The target is CspLA, a bacterial cold shock-like protein. Its site is a face of beta strands and adjoining loops, with exposed aromatic side chains bordered by charged ones.

Target sequence: MNKGTVKWFNADKGFGFITGEDGNDVFAHFSAIQGEGFKSLDEGQAVTFDVEEGQRGLQASNIVKD

The starting antibody Fv, with heavy (HC) and light (LC) chains each numbered sequentially: VH: QVQLQQSGPRLVRPSQTLSLTCAISGDSVTSQYYWWSWIRQSPSRGLEWLGRTLLAFLQFNDYAVSVKSRITVNPDTSRNQFTLQLNSVTPEDTALYYCARDNSGRGPRRSYLDYWGQGTLVTVSS VL: QSALTQPASVSGSPGQSITISCTGTSSDGDRYVGFSWYQQHPDKAPKVLLYEDSKRPSGVSSRFSGSKSGNTASLTISGLQAEDQADYHCSSVINDDIRVFGGGTKLTVL

The two are predicted to dock like this:
């Protein structure tokens, strides 16, 4: 489990980036956000997440808003 | 060192499709940290951003309103390049066309065009 | 009808400082996120000078500086040199999606 902060998120496109505590920017798609309701993130939101190695770079999974 | 090398025809007849290619060296079109953009320049319009593509989890595209109905920008992963197709051209599409890399990995506030192709002057004429 | 307004031309003498303005037409000050500036010499592609309003990429002289106040971004060139004679374009992103350019400013060094 990794901790991070949402760098930015485009709600219309459903993606953005999370900066982990290690300083790496990780791709975040809305489908990886856990929980009920509208699947979006806000800039500066604290989150916990897993990191997966995708073909195009690091991507987040199991994203939970703090 | 990232370099962008453009290719494509320099003369296109009205109503035809303008097609340009931008080959990438020193980086990958599949990088989720960069958008790949097309820009054109003419005396009457100055610099005009046309559109861009990002190949990440999915392919995302953004297009300028002025050309949205006629434009397609696609990555080509097998050749490490991206393309512009602009349909139904008129003499008003005559311009110097550039491709560029958009550095947007830290969000739209950091977005800027850091590497540009050499430019391709395309004339639309009978 | 650019969304960003620049003066058409500016001039200065060697050694002086000049400032080029770039003003958005939005009534909402938050519509323009991150201004960037490009220098373009004749027959050459544009080259980025500044991004995120005031940050310089590696290799860009500290003679180029930038600022933003409200909807107006400014590029300042100090210690003006003959090679600074070029066109200067501002650019910004609207709504995370759409890039726009100013009309450009021709700088003449006299």
């Amino acid at each position: 489990m990794n901790k991070g902060t949402v760098k930015w998120f485009n709600a219309d496109k459903g993606f953005g980036f999370i900066t982990g505590e290690d300083g790496n920017d990780v791709f975040a798609h809305f489908s990886a956000i856990q929980g009920e309701g509208f699947k979006s993130l806000d800039e500066g939101q604290a989150v916990t997440f897993d990191v997966e190695e995708g073909q195009r770079g690091l991507q987040a999974s199991n994203i939970v808003k703090d | 060192q990232v370099q962008l090398q453009q290719s494509g025809p320099r003369l296109v007849r009205p109503s035809q499709t303008l097609s340009l290619t931008c080959a990438i060296s020193g980086d990958s079109v599949t990088s989720q940290y960069y958008w790949w953009s097309w820009i054109r320049q003419s005396p009457s319009r100055g610099l005009e951003w046309l559109g861009r593509t990002l190949l990440a989890f999915l392919q995302f595209n953004d297009y300028a309103v002025s050309v949205k109905s006629r434009i397609t920008v696609n990555p080509d992963t097998s050749r490490n390049q991206f393309t512009l197709q602009l349909n139904s051209v008129t003499p008003e599409d005559t311009a110097l066309y550039y491709c560029a890399r958009d550095n947007s990995g830290r969000g739209p506030r950091r977005s800027y065009l850091d590497y540009w192709g050499q430019g391709t002057l395309v004339t639309v004429s009978s | 009808q650019s969304a960003l307004t620049q003066p058409a031309s500016v001039s200065g003498s060697p050694g002086q400082s000049i400032t080029i303005s770039c003003t958005g037409t939005s009534s909402d000050g938050d519509r323009y996120v991150g201004f960037s500036w490009y220098q373009q010499h004749p027959d050459k592609a544009p080259k980025v000078l500044l991004y995120e309003d005031s940050k310089r990429p590696s290799g860009v002289s500290s003679r180029f500086s930038g600022s933003k106040s409200g909807n107006t971004a400014s590029l300042t060139i100090s210690g003006l040199q003959a090679e600074d004679q070029a066109d200067y374009h501002c650019s910004s992103v609207i709504n995370d999606d759409i890039r726009v350019f100013g009309g450009g400013t021709k700088l003449t060094v006299l």

On the target, the strands contribute K7, W8, G14, F15, F17, D25, F27, H29, L58 and Q59, and the loops add K13, R56 and G57. Binder residues always carry HC or LC. All structures and outcomes are computed predictions, and real binding may differ.

## Design 1

Q: HC L55 rests against target R56. What does HC L55I do?

A: Predicted binding is about the same, and the starting design remains the parent. Isoleucine keeps that contact, so the branching seems unimportant.

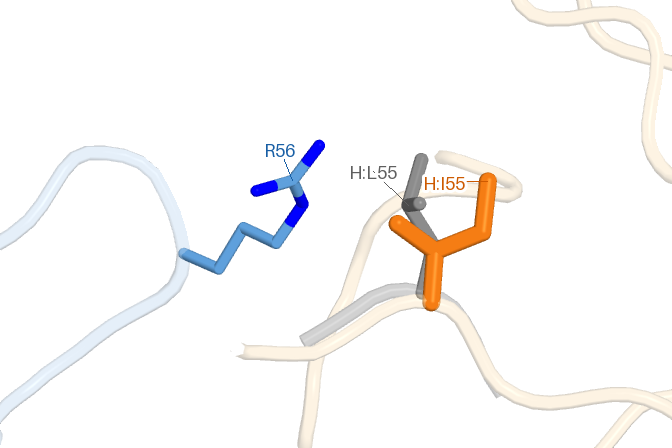
HC L55I beside R56, with the old side chain gray, the new one orange and the target blue. Throughout, dashed lines are the polar contacts of just the one model drawn; the text goes by what most predictions agree on, which may be fewer bonds.

## Design 2

Q: HC Q32 touches F17, F27, R56 and G57 and hydrogen-bonds to the R56 and L58 backbones, while HC S104 and HC G107 graze W8. What follows from HC Q32L, HC S104R and HC G107S?

A: The design underperforms in silico. It has no reliable placement, so contacts cannot identify the cause.

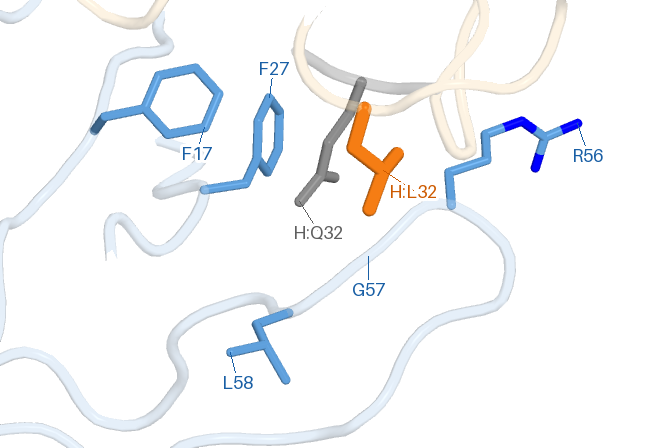
HC Q32L, laid onto the parent's pose, near F17, F27 and R56.

## Design 3

Q: HC R106 sits near the similarly charged K7. What about reversing its charge with HC R106D?

A: The predicted effect is neutral. Aspartate only brushes K7 and W8, and new contacts elsewhere, including an HC G105 backbone hydrogen bond to K7, bring no net gain.

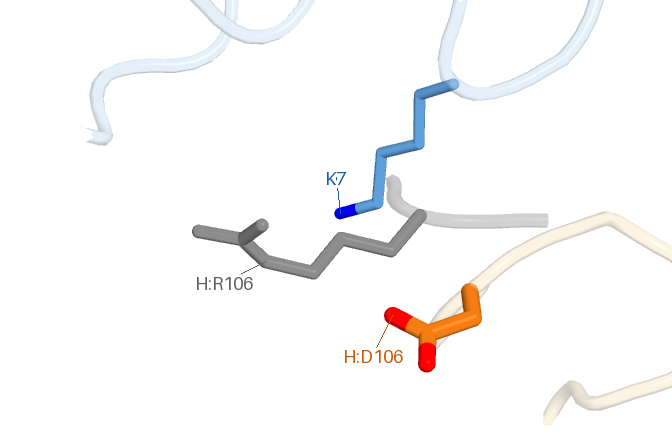
HC R106D near K7, with the parent laid onto the new pose.

## Design 4

Q: HC T30 grazes R56, HC F57 meets F27 and H29, and HC F60 meets K13 and F15. How do HC T30E, HC F57Y and HC F60M fare?

A: Predicted binding is weaker, with no dependable pose. Losing the ring beside F15 may matter, but that substitution is not isolated.

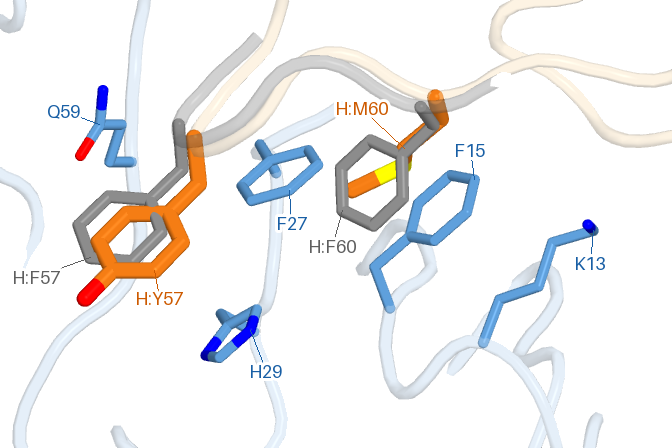
HC F57Y and HC F60M near K13, F15, F27 and H29.

## Design 5

Q: HC Y33 contacts F17 and the D25 backbone, HC L55 touches R56, and HC A56 meets F27 and R56. What comes of HC Y33W, HC L55V and HC A56E?

A: The predicted effect is negative, and the docking becomes uncertain. Crowding by the two larger side chains is one possible cause.

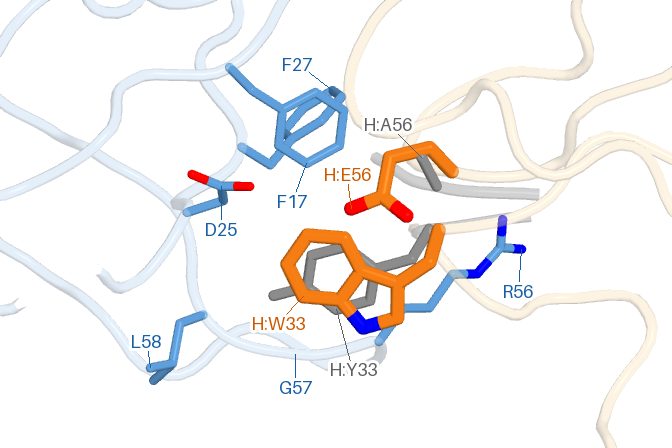
HC Y33W and HC A56E near F17, D25, F27 and R56.

## Design 6

Q: HC Q32, in CDR-H1, lies against F17, F27 and the R56 loop, hydrogen-bonding to the L58 backbone. What does HC Q32L do alone?

A: The modelled interface improves greatly, and this becomes the parent. Leucine nestles against F27, R56 and Q59 and keeps the backbone bond to R56. HC Y33 trades its bond to the D25 backbone for one to L58, and the HC T30 backbone gains one to R56.

A nonpolar side chain probably suits F27 better, while tyrosine takes over the polar role. Design 2's setback thus appears to involve its CDR-H3 substitutions.

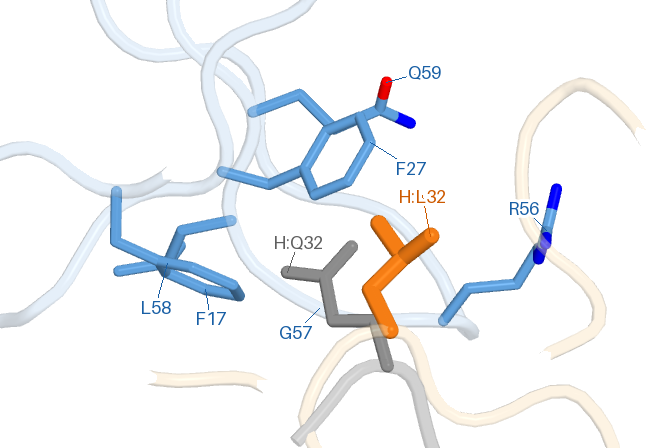
HC Q32L among F17, F27, R56, L58 and Q59.

## Design 7

Q: HC G105, in CDR-H3, lightly contacts W8 and F17. What happens with HC G105R?

A: Predicted binding is weaker. Arginine reaches F17 and forms a salt bridge with D25, but the parent's bridges from HC R106 to D25 and HC R109 to E43 disappear. Rearranging the loop may cost more than it gains.

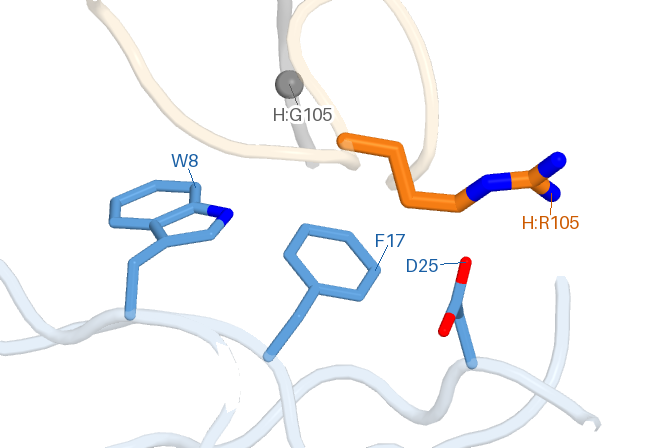
HC G105R with W8, F17 and D25.

## Design 8

Q: HC Y33 touches F17 and G57 and bonds to the L58 backbone, HC R106 pairs with D25, and HC R109 with E43. What about HC Y33F, HC R106N and HC R109H?

A: The modelled interface deteriorates. Phenylalanine stays against F17 without the hydrogen bond, asparagine turns to K7, and histidine finds no lasting partner. Any of the lost polar links could contribute.

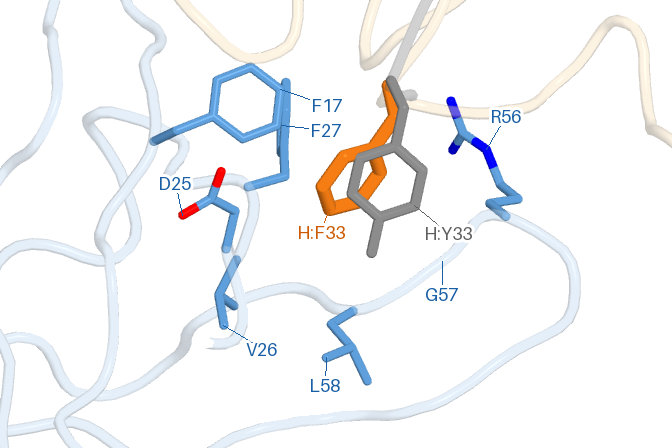
HC Y33F near F17, D25, G57 and L58.

## Design 9

Q: HC L32 meets F27, R56 and Q59, HC L54 meets F15, and HC A56 meets F27 and R56. How do HC L32D, HC L54F and HC A56K compare?

A: Predicted binding is much weaker, and the pose shifts. Aspartate touches only F17, while the other two positions keep their partners. Placing charge in leucine's nonpolar niche is a plausible cause, though untested alone.

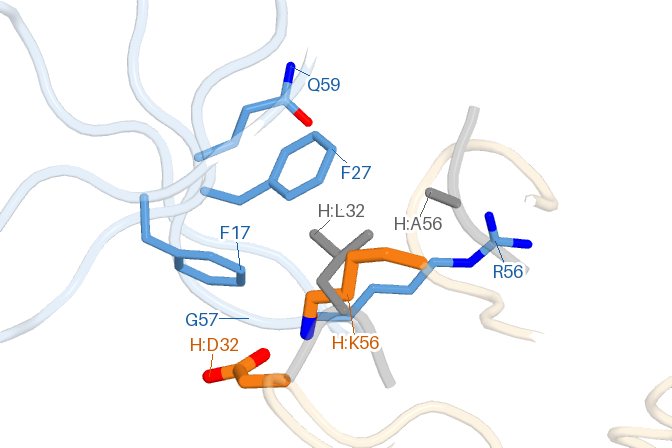
HC L32D and HC A56K near F17, F27, R56 and Q59.

## Design 10

Q: HC R106 lies against F17 and forms a salt bridge with D25. What does HC R106G do?

A: Little changes in silico, and the parent stays. Glycine only skims K7 and W8, but new hydrogen bonds from HC Y33 to D25 and HC G105 to K7 may offset the loss.

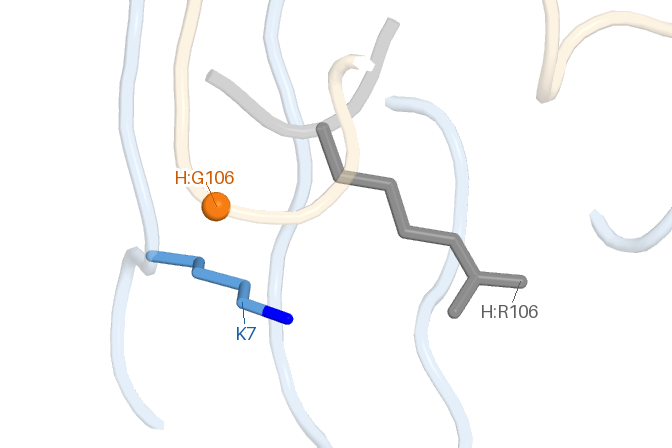
HC R106G near K7, with the parent laid onto the new pose.

## Design 11

Q: HC T30 and HC A56 bond to R56 through their backbones, the latter also touching F27, and LC D97 grazes K13. What follows from HC T30H, HC A56Y and LC D97I?

A: The predicted effect is strongly negative, and no convincing pose emerges. The new rings might crowd R56, but there are no contacts to confirm it.

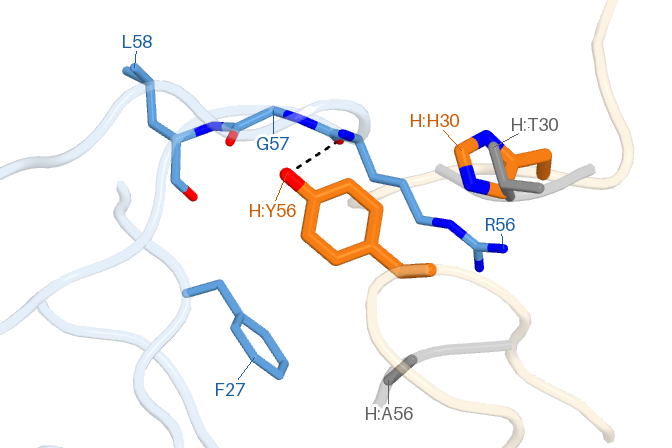
HC A56Y and HC T30H near F27 and R56.

## Design 12

Q: HC P108, in CDR-H3, rests on W8. What is the effect of HC P108A?

A: The modelled interface deteriorates sharply. Alanine makes no stable target contact. Proline's ring probably both covers the tryptophan and holds the loop in shape.

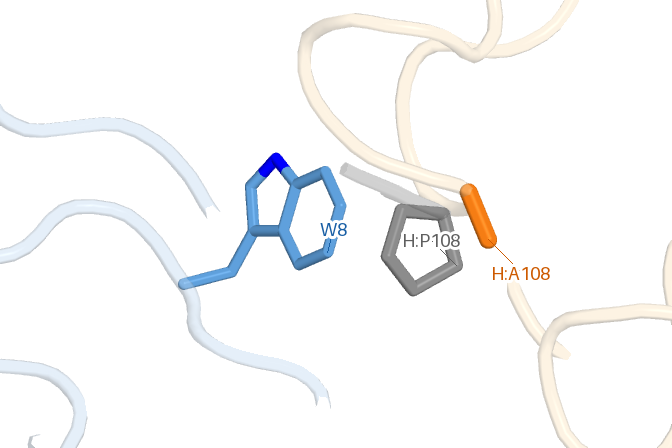
HC P108A beside W8.

## Design 13

Q: HC L54 touches F15, HC F57 touches F15, F27 and H29, and LC D97 grazes K13. What about HC L54Y, HC F57P and LC D97E?

A: Predicted binding is roughly unchanged. Proline makes only faint contact, but tyrosine spans F15 and F27, and the longer glutamate forms a salt bridge with K13. Gains and losses may cancel.

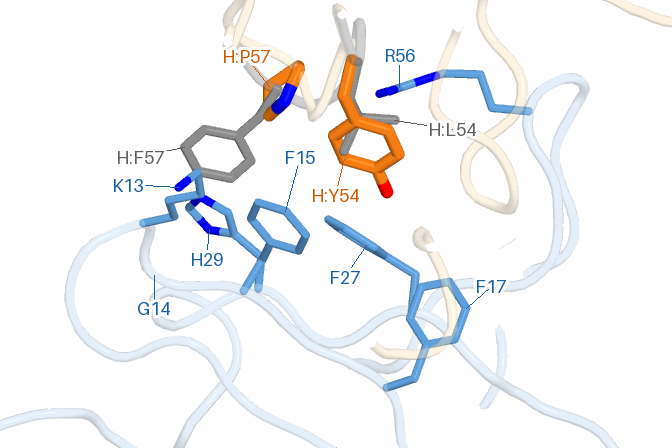
HC F57P and HC L54Y near F15, F27, H29 and R56.

## Design 14

Q: HC F57, in CDR-H2, lies against F15, F27 and H29. What does adding a hydroxyl through HC F57Y do?

A: The design is level with the parent in silico. Tyrosine loses F27 but bonds to the K13 backbone, apparently an even trade.

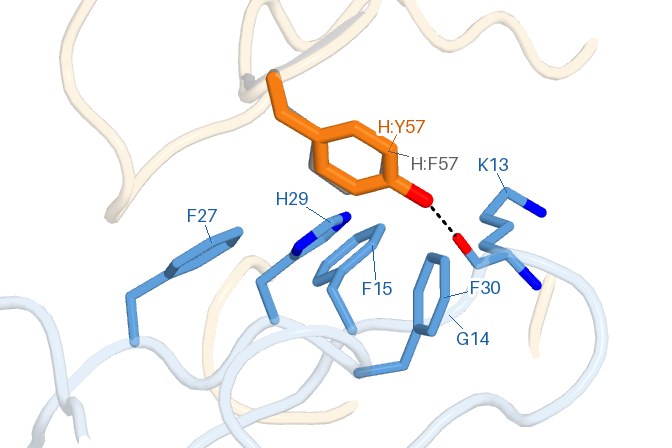
HC F57Y with K13, F15, F27 and H29.

## Design 15

Q: HC L32 meets F27, R56 and Q59, HC R109 pairs with E43, and HC R110 lies against K7. How do HC L32Q, HC R109K and HC R110Y fare?

A: They underperform in silico. Tyrosine touches K7 without charge repulsion, but the E43 bridge goes, and glutamine reclaims the L58 bond from HC Y33. Given design 6, losing leucine likely contributes.

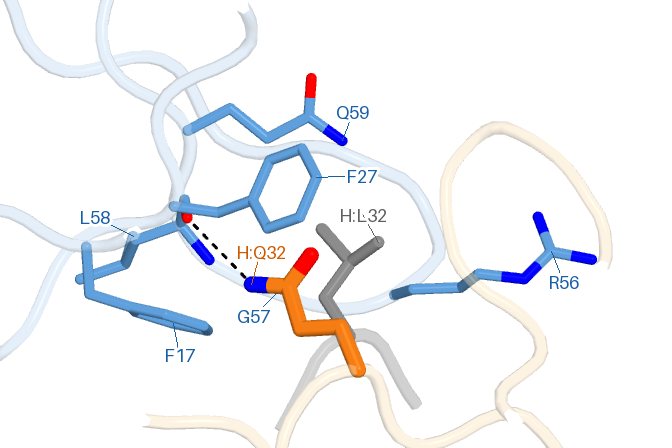
HC L32Q near F27, R56, G57 and L58.

## Design 16

Q: HC S104 and LC N95 have no lasting target contact, while HC R106 meets F17 and D25. What comes of HC S104M, HC R106G and LC N95D?

A: Predicted binding is stronger, and this becomes the parent. Methionine spans W8 and F17, the hydrogen bonds seen in design 10 return, and LC D95 stays unengaged. Since HC R106G alone is neutral, methionine covering the two rings is the likeliest explanation, although no design isolates it.

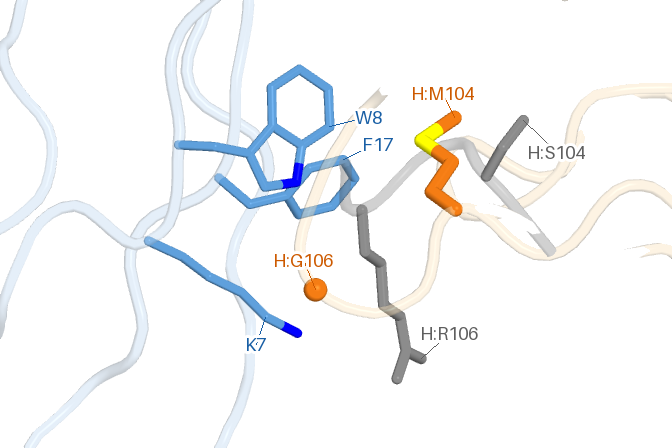
HC R106G and HC S104M near K7, W8 and F17, with the previous parent laid onto the new pose.

## What the target wants

Design 16 is the best overall. It carries HC Q32L, HC S104M, HC R106G and LC N95D, and far outperforms the start in silico, with a confidently predicted interface.

Final sequence: VH: QVQLQQSGPRLVRPSQTLSLTCAISGDSVTSLYYWWSWIRQSPSRGLEWLGRTLLAFLQFNDYAVSVKSRITVNPDTSRNQFTLQLNSVTPEDTALYYCARDNMGGGPRRSYLDYWGQGTLVTVSS VL: QSALTQPASVSGSPGQSITISCTGTSSDGDRYVGFSWYQQHPDKAPKVLLYEDSKRPSGVSSRFSGSKSGNTASLTISGLQAEDQADYHCSSVIDDDIRVFGGGTKLTVL

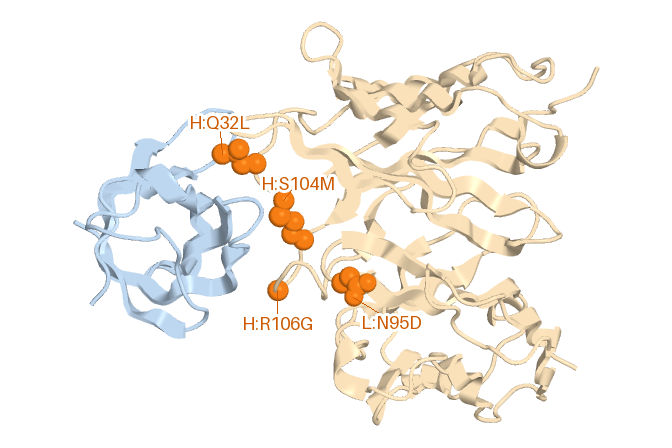
The final complex, with the target pale blue, the binder pale orange and side chains that differ from the start as orange spheres.

The predictions favor nonpolar cover for the target's aromatic face. The clearest evidence is for HC L32 against F27 and HC P108 against W8, with HC M104 probably helping at W8 and F17. HC L54, HC F57 and HC F60 surround F15. Polar links complete the modelled interface: HC Y33 bonds to the D25 and L58 backbones, HC D62 pairs with K13, and binder backbone groups hold R56 and K7.

The predictions tolerate HC L55I, HC F57Y and removal of the HC R106 side chain, and a new salt bridge does not guarantee a gain. They disfavor a polar residue in place of HC L32, alanine in place of HC P108, and arginine in place of HC G105. Keeping HC A56 small also looks prudent, though its larger replacements appear only alongside other substitutions.